# Fitting an antibody to a GIY-YIG domain

The surface covered here belongs to a GIY-YIG domain-containing protein from Bacillota. An antibody Fv lays its light chain along a helix rich in charged and polar residues, while its heavy chain reaches across neighboring strands, loops and a second helix. Every complex is a computed model, and every binding outcome a prediction rather than a measurement.

Target sequence: MINNYKSSHVEKFKKLKAPEKDGFYTYILLCDDGSLYTGWTVNLAKRIDTHNSGSGAKYTSTRVPVDLVYYEEFDNRSEAMSREWHIKKMTREAKEQLITKL

Starting design: VH: QVQLVQSGAEVKKPGASVKVSCKGSGYFSAEDEIHWVRQAPGQRLEWIGEIIIEDGVTYYNQKFKGRVTLTVDISASTAYMELSSLRSEDTAVYYCARAGSDEYSMYPISVWGQGTLVTVSS VL: DVVMTQSPLSLPVTPGEPASISCRSSQSLETSLGSFFLNWYLQKPGQSPQLLIYGGSDRYSGVPDRFSGSGSGTDFTLKISRVEAEDVGVYYCMQLLSLPYTFGQGTKVEIK

Modelled complex:
């Protein structure tokens, strides 16, 4: 197994299937280096594919493949953007608790 | 950091069109937004509109509806603003500006081009 | 459109002294999550605008800590704790909550 260390880290977070419908989504990606990336979009499935092509964001372009580990849906753009802002200010520990809440 | 370099000053007659370019020093990311803002002499900054790189979705200030078109050429790392049916009151400096997400700076319109003077006179 | 009103419109200052600029919006800039979509820009003579403060109170990268933003709802303030000669120019507030995005009239800060 080429990436055994990364596999044990990835097992900490479950990979989610992205919604295919349009909406207003705030999301968290698990990057290949184990870092977490937060964004928002109107089409989450398309945005994930764009990240994995290397064109999604500067941060993720060198950290592919990425996996969806968290998302929330909102009624409008402003709420999704506001939630993204709030999540981006969280510590890593707080983000992990958000993702793994059972 | 992506820098933005705009095309040069333009002099136009009323009724003409102008197309201002805005070239990034590096690739635009899908989540980047390019905003266009103008400033007429002695007046406040005025938002014209924005284009989202990923899908080319545009939002326009309704004041300019029907006269402004925002586009992007991703392969050339260049955004464009075209303003048609020019009037003398369209005389202004036109700025492009980039808003991009990073880990701690969501959507600040933070990187600005140098500005392009468009003069509309008969 | 959300109307942004700045005061004062002209602010002569003595270097080393504090300065304060007010910005009021015609409607609340607060989201349901408690965020404020309000930015402050400085346009130095002959230059493009530069971002100082975003989110009402967060300093942009590289902005000196003598600049601070505060406020909530409809009323926001930019403070400069000790004005320096390089701080001259026109300061703008901008709301980014509701389309079209709008700017205040500007506050011209100059050395007296």
């Amino acid at each position: 197994m080429i990436n055994n260390y990364k596999s044990s880290h990835v097992e900490k977070f479950k990979k989610l299937k992205a919604p295919e419908k349009d909406g207003f989504y705030t999301y968290i990606l698990l990057c290949d280096d184990g870092s977490l990336y937060t964004g928002w979009t109107v089409n989450l499935a398309k945005r994930i594919d764009t990240h994995n092509s290397g064109s999604g964001a500067k941060y993720t372009s060198t950290r592919v493949p990425v996996d969806l580990v968290y998302y929330e849906e909102f009624d409008n753009r402003s709420e999704a953007m506001s939630r993204e802002w709030h999540i981006k200010k969280m510590t890593r520990e707080a983000k992990e608790q958000l993702i793994t809440k059972l | 950091q992506v820098q933005l370099v705009q095309s040069g000053a333009e002099v136009k007659k009323p009724g003409a069109s102008v197309k201002v370019s805005c070239k990034g020093s590096g690739y635009f990311s899908a989540e980047d937004e390019i905003h266009w803002v103008r400033q007429a002499p002695g007046q406040r900054l005025e938002w014209i509109g924005e284009i989202i790189i990923e899908d080319g979705v545009t939002y326009y200030n309704q004041k300019f509806k029907g006269r402004v078109t925002l586009t992007v050429d991703i392969s050339a790392s260049t955004a464009y603003m075209e303003l048609s049916s020019l009037r003398s009151e369209d005389t202004a400096v036109y700025y492009c500006a980039r808003a991009g997400s990073d880990e701690y700076s969501m959507y600040p319109i933070s990187v600005w081009g140098q500005g392009t003077l468009v003069t509309v006179s008969s | 459109d959300v109307v942004m009103t700045q005061s004062p419109l002209s602010l002569p200052v003595t270097p080393g002294e504090p300065a304060s600029i007010s910005c009021r919006s015609s409607q609340s800039l607060e989201t349901s999550l408690g965020s404020f979509f309000l930015n402050w820009y400085l346009q130095k003579p002959g230059q493009s605008p530069q971002l100082l403060i975003y989110g009402g109170s967060d300093r942009y990268s590289g902005v000196p800590d003598r600049f601070s933003g505060s406020g909530s709802g409809t009323d926001f303030t930019l403070k400069i704790s000790r004005v320096e000669a390089e701080d001259v120019g026109v300061y703008y507030c901008m709301q980014l909550l509701s389309l079209p995005y709008t700017f205040g009239q500007g506050t011209k800060v100059e050395i007296k």

Numbering is sequential along each chain. Binder residues are marked heavy-chain or light-chain, and unmarked residues are the target's. Each variant is built on and compared with the baseline, the best design so far. Only improvements carry forward.

## The light chain and CDR-H1

Light-chain Leu97 just grazes Ser78. What does light-chain Leu97Phe do?

It is expected to make little difference. Phenylalanine rests on Ser78 and adds a backbone hydrogen bond, but light-chain Leu33 leaves Ser82, perhaps cancelling the gain.

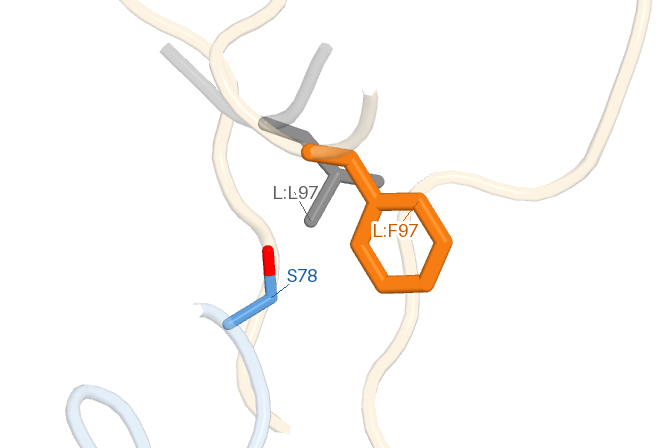
Light-chain Leu97Phe beside Ser78, with the old side chain gray, the new one orange and the target blue. Here and below, any dashes link polar atoms that lie close in one sampled model; only those that persist from model to model count as bonds in the text.

Heavy-chain Ser29 touches Ala57 and hydrogen-bonds to the Lys58 backbone, while light-chain Ser32 hydrogen-bonds to Glu79. How does heavy-chain Ser29Asn with light-chain Ser32Phe fare?

The pair is expected to hurt. No reliable pose emerges, so contacts cannot explain the loss or assign blame.

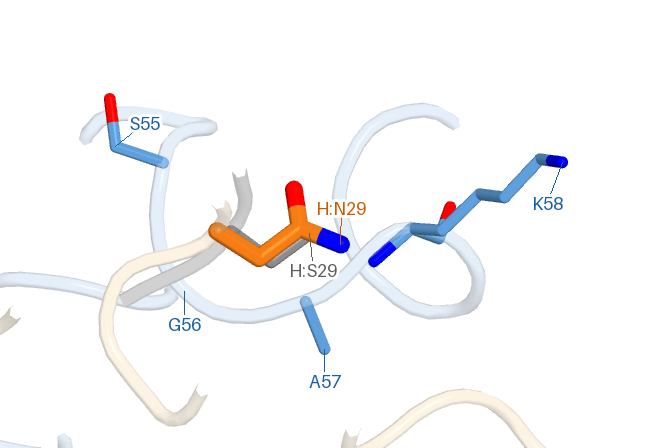
Heavy-chain Ser29Asn near Ala57 and Lys58.

Heavy-chain Ala30 sits against Gly56 and bonds backbone to backbone with Ser55. What about heavy-chain Ala30Ser?

This added hydroxyl is expected to hurt. The variant cannot be placed confidently, leaving the cause unknown.

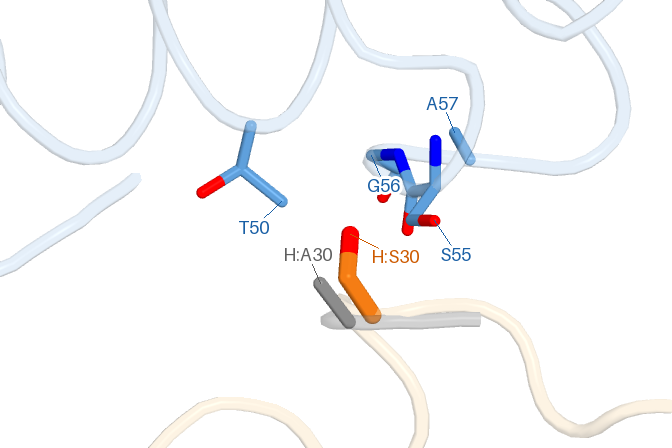
Heavy-chain Ala30Ser, laid onto the earlier pose, near Ser55 and Gly56.

## CDR-H2 and the Arg47 helix

Heavy-chain Glu54 forms a salt bridge with Arg47 and a hydrogen bond with Thr50; heavy-chain Asp55 only brushes Val42 and Lys46. What follows from heavy-chain Glu54Asp and Asp55Glu?

The swap is expected to help and becomes the baseline. The new aspartate keeps both partners and adds a backbone hydrogen bond with Lys46. The glutamate hydrogen-bonds to Thr41, lies against Val42 and pairs with Arg47, while CDR-H1 gains backbone bonds to Gly56. Net charge is unchanged, so better-matched reach is the likely reason.

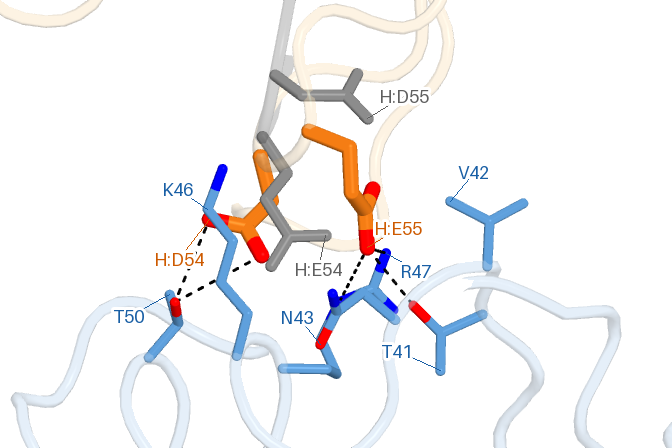
Heavy-chain Glu54Asp and Asp55Glu among Thr41, Val42, Lys46, Arg47 and Thr50.

## CDR-L1 and CDR-H1

Light-chain Leu33 lies on Ser82 and Arg83. How does light-chain Leu33Phe compare?

It is expected to help, and it joins the baseline. The ring keeps both contacts and also reaches Phe74 and His86, suggesting that a broad aromatic face covers this patch better.

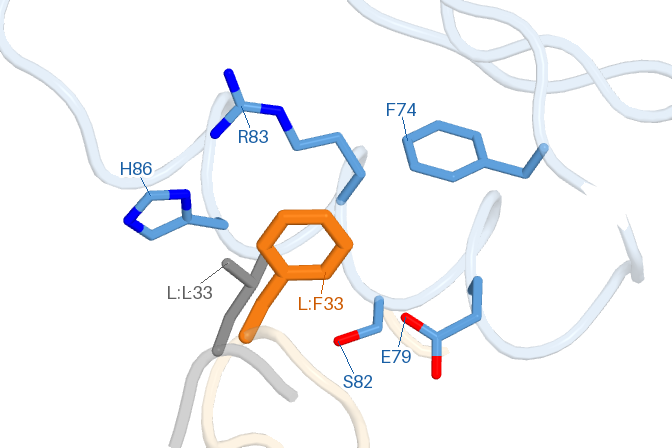
Light-chain Leu33Phe among Phe74, Ser82, Arg83 and His86.

That ring now spans Phe74 to His86, while heavy-chain Ser29 only skims the Ser55–Lys58 loop. What happens with heavy-chain Ser29Gly and light-chain Phe33Met?

Together they are expected to hurt. Methionine misses Phe74, glycine hardly meets Gly56, and heavy-chain Tyr107 loses its hydrogen bond to Trp40. Lost aromatic contact or a looser loop could be responsible.

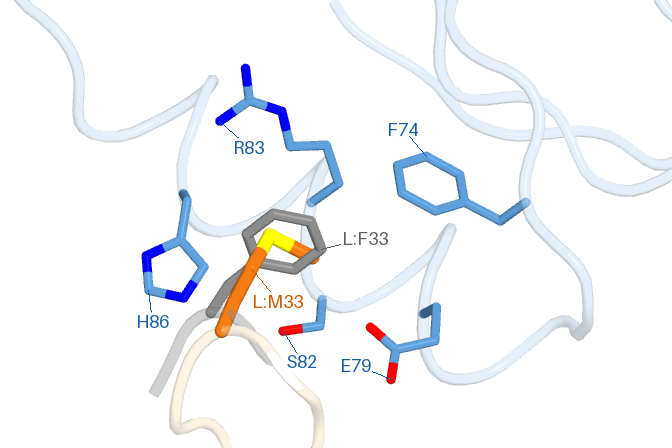
Light-chain Phe33Met with Phe74, Ser82, Arg83 and His86.

Heavy-chain Glu31 hydrogen-bonds to Tyr27 and Tyr37 and pairs with Arg47, though it lies near Glu84. What if heavy-chain Glu31Trp accompanies light-chain Phe33Trp at the Phe74 patch?

This variant is expected to hurt badly. The light-chain tryptophan keeps the patch and adds Glu79. The heavy-chain one leans on Arg47, Gly56 and Ala57 and bonds to the Gly56 backbone, but forfeits the tyrosine bonds and salt bridge. Heavy-chain Glu55 also loses its bridge to Arg47. These polar losses plausibly outweigh the extra packing, although neither substitution is isolated.

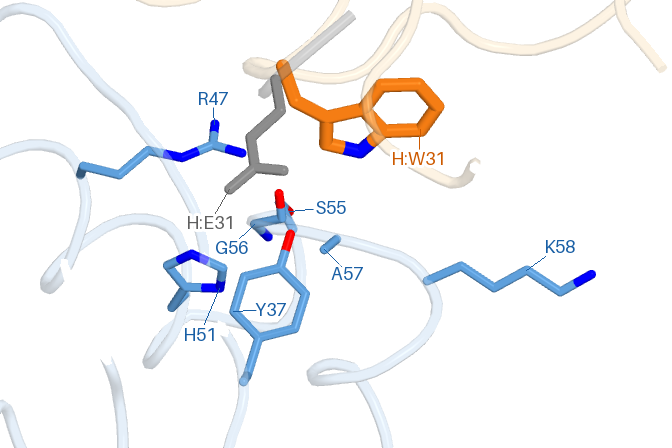
Heavy-chain Glu31Trp near Tyr37, Arg47, Gly56 and Ala57.

Light-chain Thr31 touches and hydrogen-bonds to Ser82. What comes of light-chain Thr31Ile plus heavy-chain Glu31Arg, which replaces the same Arg47-paired acid?

These are expected to hurt greatly, and no dependable pose results. Chemistry suggests two causes: arginine could repel Arg47, and isoleucine has no hydroxyl for Ser82.

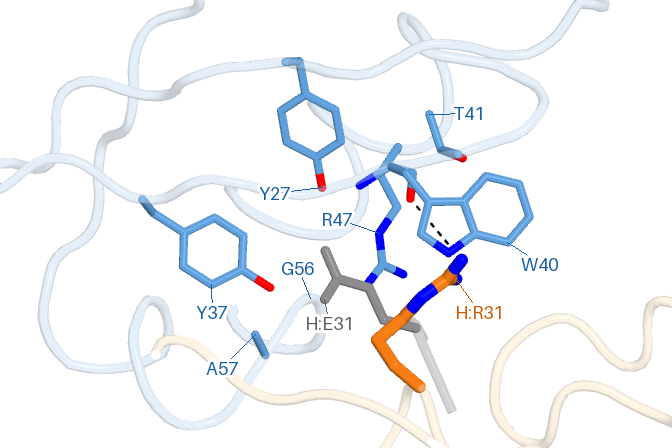
Heavy-chain Glu31Arg near Tyr27, Tyr37 and Arg47.

Light-chain Ser32 hydrogen-bonds to Glu79. What does light-chain Ser32Lys change?

Predicted binding stays about level. A salt bridge to Glu79 replaces the hydrogen bond, perhaps repaying only the cost of ordering a long side chain.

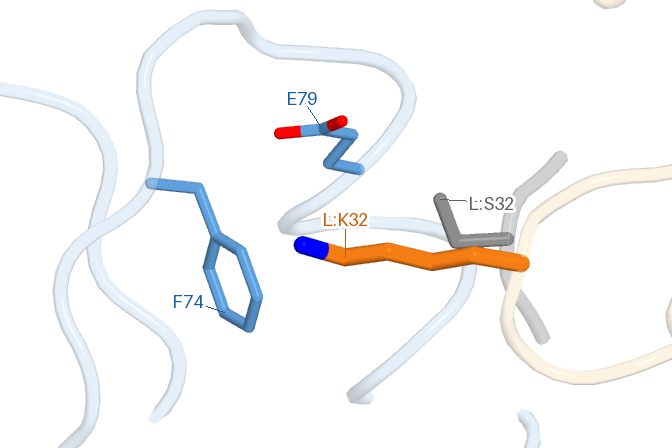
Light-chain Ser32Lys near Phe74 and Glu79.

## Around His86 and across the heavy-chain loops

Heavy-chain Ser101 scarcely reaches Tyr37 and Lys88, and light-chain Ser35 hydrogen-bonds to Ser82. How do heavy-chain Ser101Asp and light-chain Ser35Asp fare?

They are expected to help, and both enter the baseline. The light-chain aspartate bonds to Ser82 and His86, and light-chain Phe33 gains a backbone bond with His86, though some contacts elsewhere lapse. The heavy-chain aspartate finds no lasting partner. The His86 network is a plausible explanation, but the credit cannot be divided.

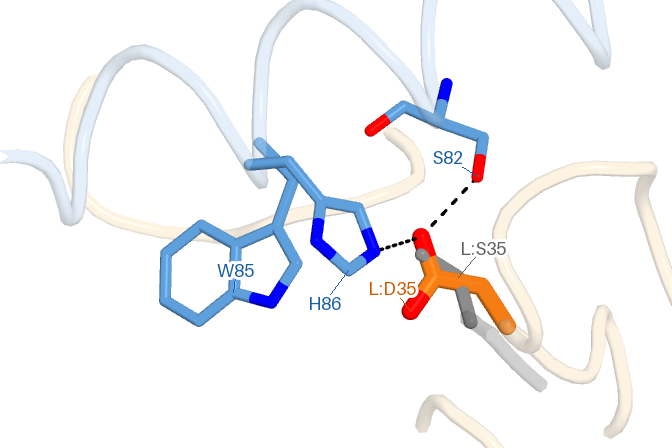
Light-chain Ser35Asp beside Ser82, Trp85 and His86.

Heavy-chain Ala30 rests on Gly56, and heavy-chain Glu55 engages Thr41, Val42 and Arg47. What do heavy-chain Ala30Ile and Glu55Leu do?

Little net change is expected. Isoleucine covers Arg47, Thr50 and Gly56, while leucine settles on Lys46. New packing may offset the lost polar bonds.

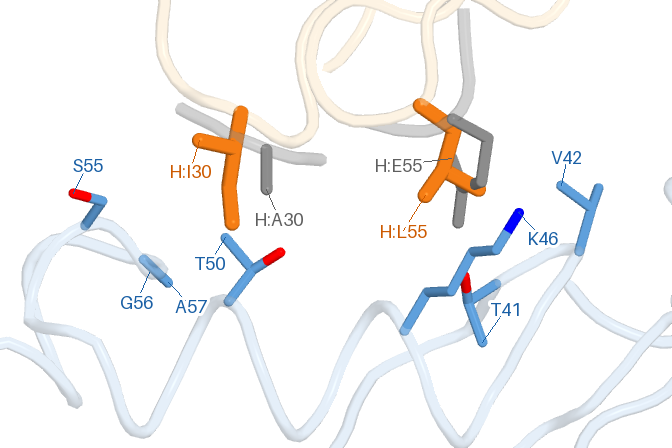
Heavy-chain Ala30Ile and Glu55Leu near Val42, Lys46, Thr50 and Gly56.

Heavy-chain Glu103 has no stable target contact, while light-chain Phe33 covers Phe74, Ser82, Arg83 and His86. What about heavy-chain Glu103Phe with light-chain Phe33Thr?

The combination is expected to hurt severely. The new phenylalanine finds the target's Tyr59. Threonine bonds to Ser82 and touches His86 but abandons Phe74 and Arg83, and light-chain Ser32 releases Glu79. A loosened CDR-L1 is a likely contributor.

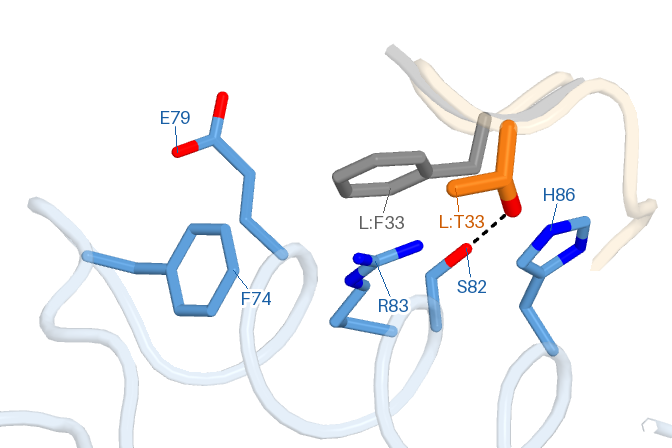
Light-chain Phe33Thr with Phe74, Glu79, Ser82, Arg83 and His86.

Heavy-chain Asp54 pairs with Lys46 and Arg47 and bonds to Thr50; its neighbor holds Thr41, Val42 and Arg47. What happens when heavy-chain Asp54Ser and Glu55Leu replace both acids?

The predicted effect is roughly neutral. Serine merely brushes Arg47 and leucine lies on Lys46. The contacts do not explain why losing the salt bridges costs so little.

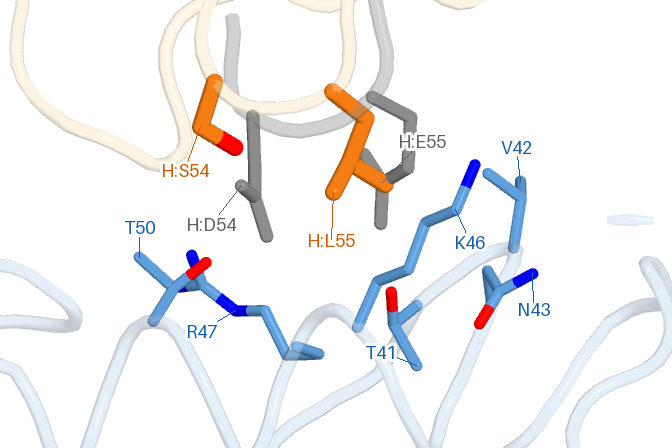
Heavy-chain Asp54Ser and Glu55Leu near Val42, Lys46, Arg47 and Thr50.

## The CDR3 loops and the Ser82 helix

Heavy-chain Ser105 leans on Trp85. How does heavy-chain Ser105Ile compare?

It is expected to be about even. Isoleucine makes no persistent contact, and CDR-H1 gains along Ser55–Ala57 may balance losses at Thr50 and Met81.

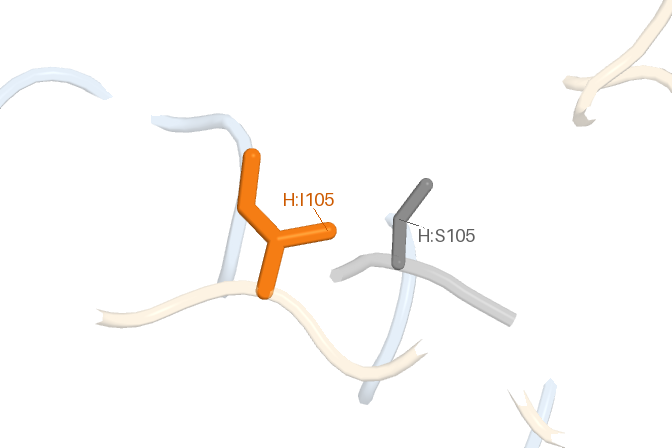
Heavy-chain Ser105Ile, with the old binder laid onto the new pose and no target residue close enough to draw.

Heavy-chain Asp102 lacks a steady partner, and light-chain Tyr101 hydrogen-bonds to Arg77. What results from heavy-chain Asp102Glu and light-chain Tyr101Arg?

No clear shift is expected. Glutamate reaches Tyr37, while arginine brings a like charge near Arg77, so a gain and a penalty may cancel.

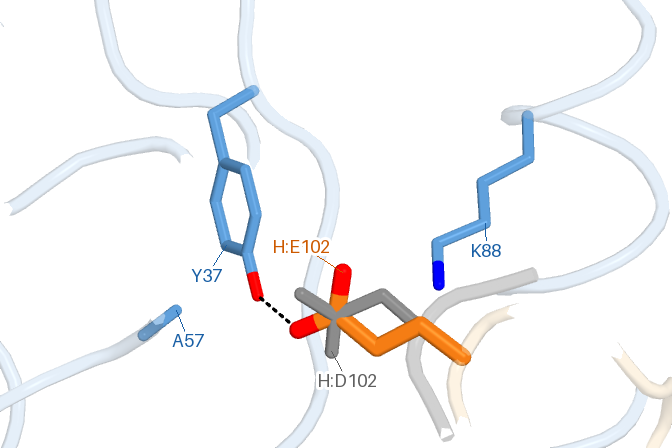
Heavy-chain Asp102Glu near Tyr37, Ala57 and Lys88.

Light-chain Thr31 still touches and bonds to Ser82. What does light-chain Thr31His do?

This substitution is expected to hurt. Histidine keeps Ser82 and adds Glu79, but distant heavy-chain Asp54 loses its hold on Thr50 and its backbone bond with Lys46, even as CDR-H1 gains contacts. The bulkier residue may shift the whole Fv.

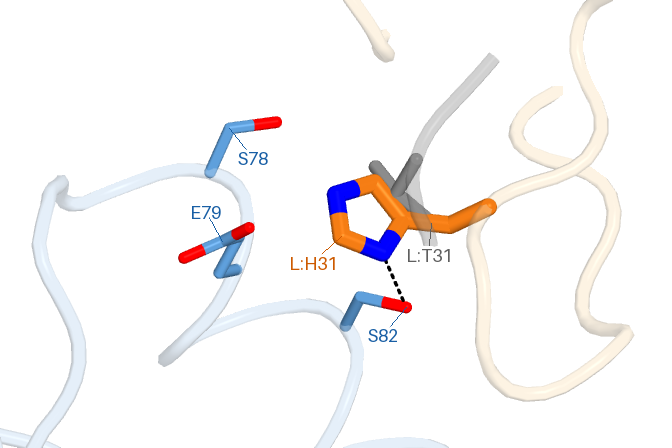
Light-chain Thr31His beside Ser78, Glu79 and Ser82.

## CDR-H2 at Val42

Heavy-chain Ile52 makes only glancing contact with Trp40, Val42 and Arg47. What follows from heavy-chain Ile52Leu?

It is expected to help greatly and becomes the baseline. Leucine nestles against Val42, heavy-chain Glu55 gains a bond to the Val42 backbone, and heavy-chain Asp102 pairs with Lys88. Moving the branch point outward probably improves the fit and lets other residues settle.

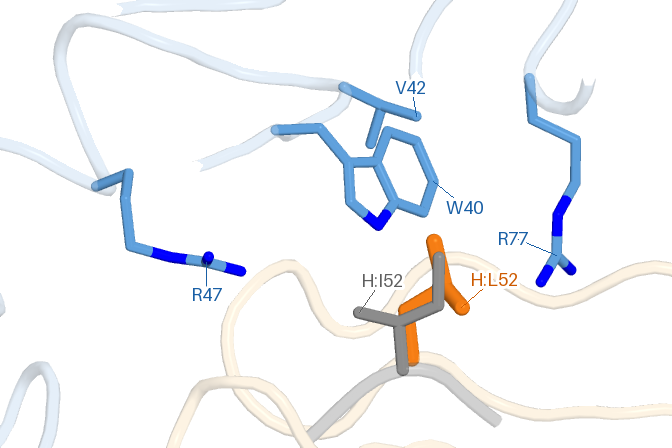
Heavy-chain Ile52Leu among Trp40, Val42, Arg47 and Arg77.

Heavy-chain Glu55 now bonds to Thr41, Val42 and Arg47, while heavy-chain Gly56 has no regular contact. How do heavy-chain Glu55Leu and Gly56Arg fare?

They are expected to hurt. Leucine turns to Lys46, arginine finds no partner, and heavy-chain Leu52 leaves Val42. The same leucine substitution appeared in two neutral variants, so the cause may be replacing glycine, or a greater reliance on glutamate in this baseline.

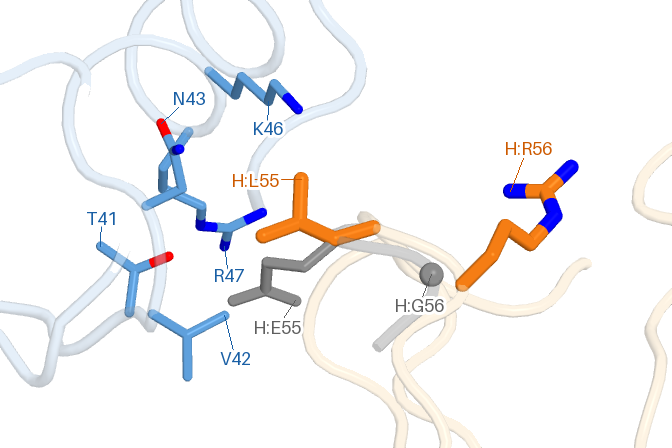
Heavy-chain Glu55Leu and Gly56Arg near Thr41, Val42, Lys46 and Arg47.

## The whole interface

The best design carries heavy-chain Ile52Leu, Glu54Asp, Asp55Glu and Ser101Asp with light-chain Leu33Phe and Ser35Asp. It is confidently modeled and predicted to bind far better than the start.

Final design: VH: QVQLVQSGAEVKKPGASVKVSCKGSGYFSAEDEIHWVRQAPGQRLEWIGEILIDEGVTYYNQKFKGRVTLTVDISASTAYMELSSLRSEDTAVYYCARAGDDEYSMYPISVWGQGTLVTVSS VL: DVVMTQSPLSLPVTPGEPASISCRSSQSLETSFGDFFLNWYLQKPGQSPQLLIYGGSDRYSGVPDRFSGSGSGTDFTLKISRVEAEDVGVYYCMQLLSLPYTFGQGTKVEIK

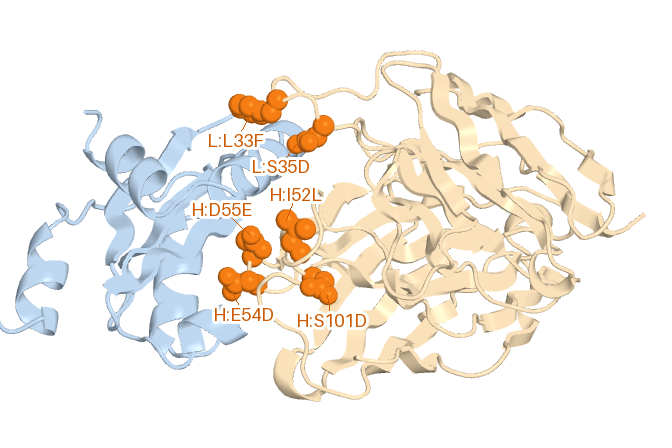
The final complex, with the target pale blue, the binder pale orange and side chains that differ from the start as orange spheres.

Along the Ser82 helix, the predictions favor phenylalanine at light-chain 33, covering Phe74 and His86, flanked by compact hydrogen-bonding residues: threonine at light-chain 31 and aspartate at light-chain 35. Heavy-chain Tyr107 on Trp40 and Met81, and heavy-chain Glu33 and Glu50 paired with Arg77, also support the modeled interface, though none is varied here.

Around Val42 and Arg47, they favor leucine at heavy-chain 52 and glutamate at heavy-chain 31, facing Tyr37. Aspartate then glutamate at heavy-chain 54 and 55 beats the reverse order, although one variant replaces both without clear cost.

They disfavor serine at heavy-chain 30 and histidine at light-chain 31. Paired substitutions also argue against tryptophan or arginine at heavy-chain 31 and against replacing light-chain Phe33. Overall, the predictions reward well-matched shape and reach more reliably than added bulk or another salt bridge.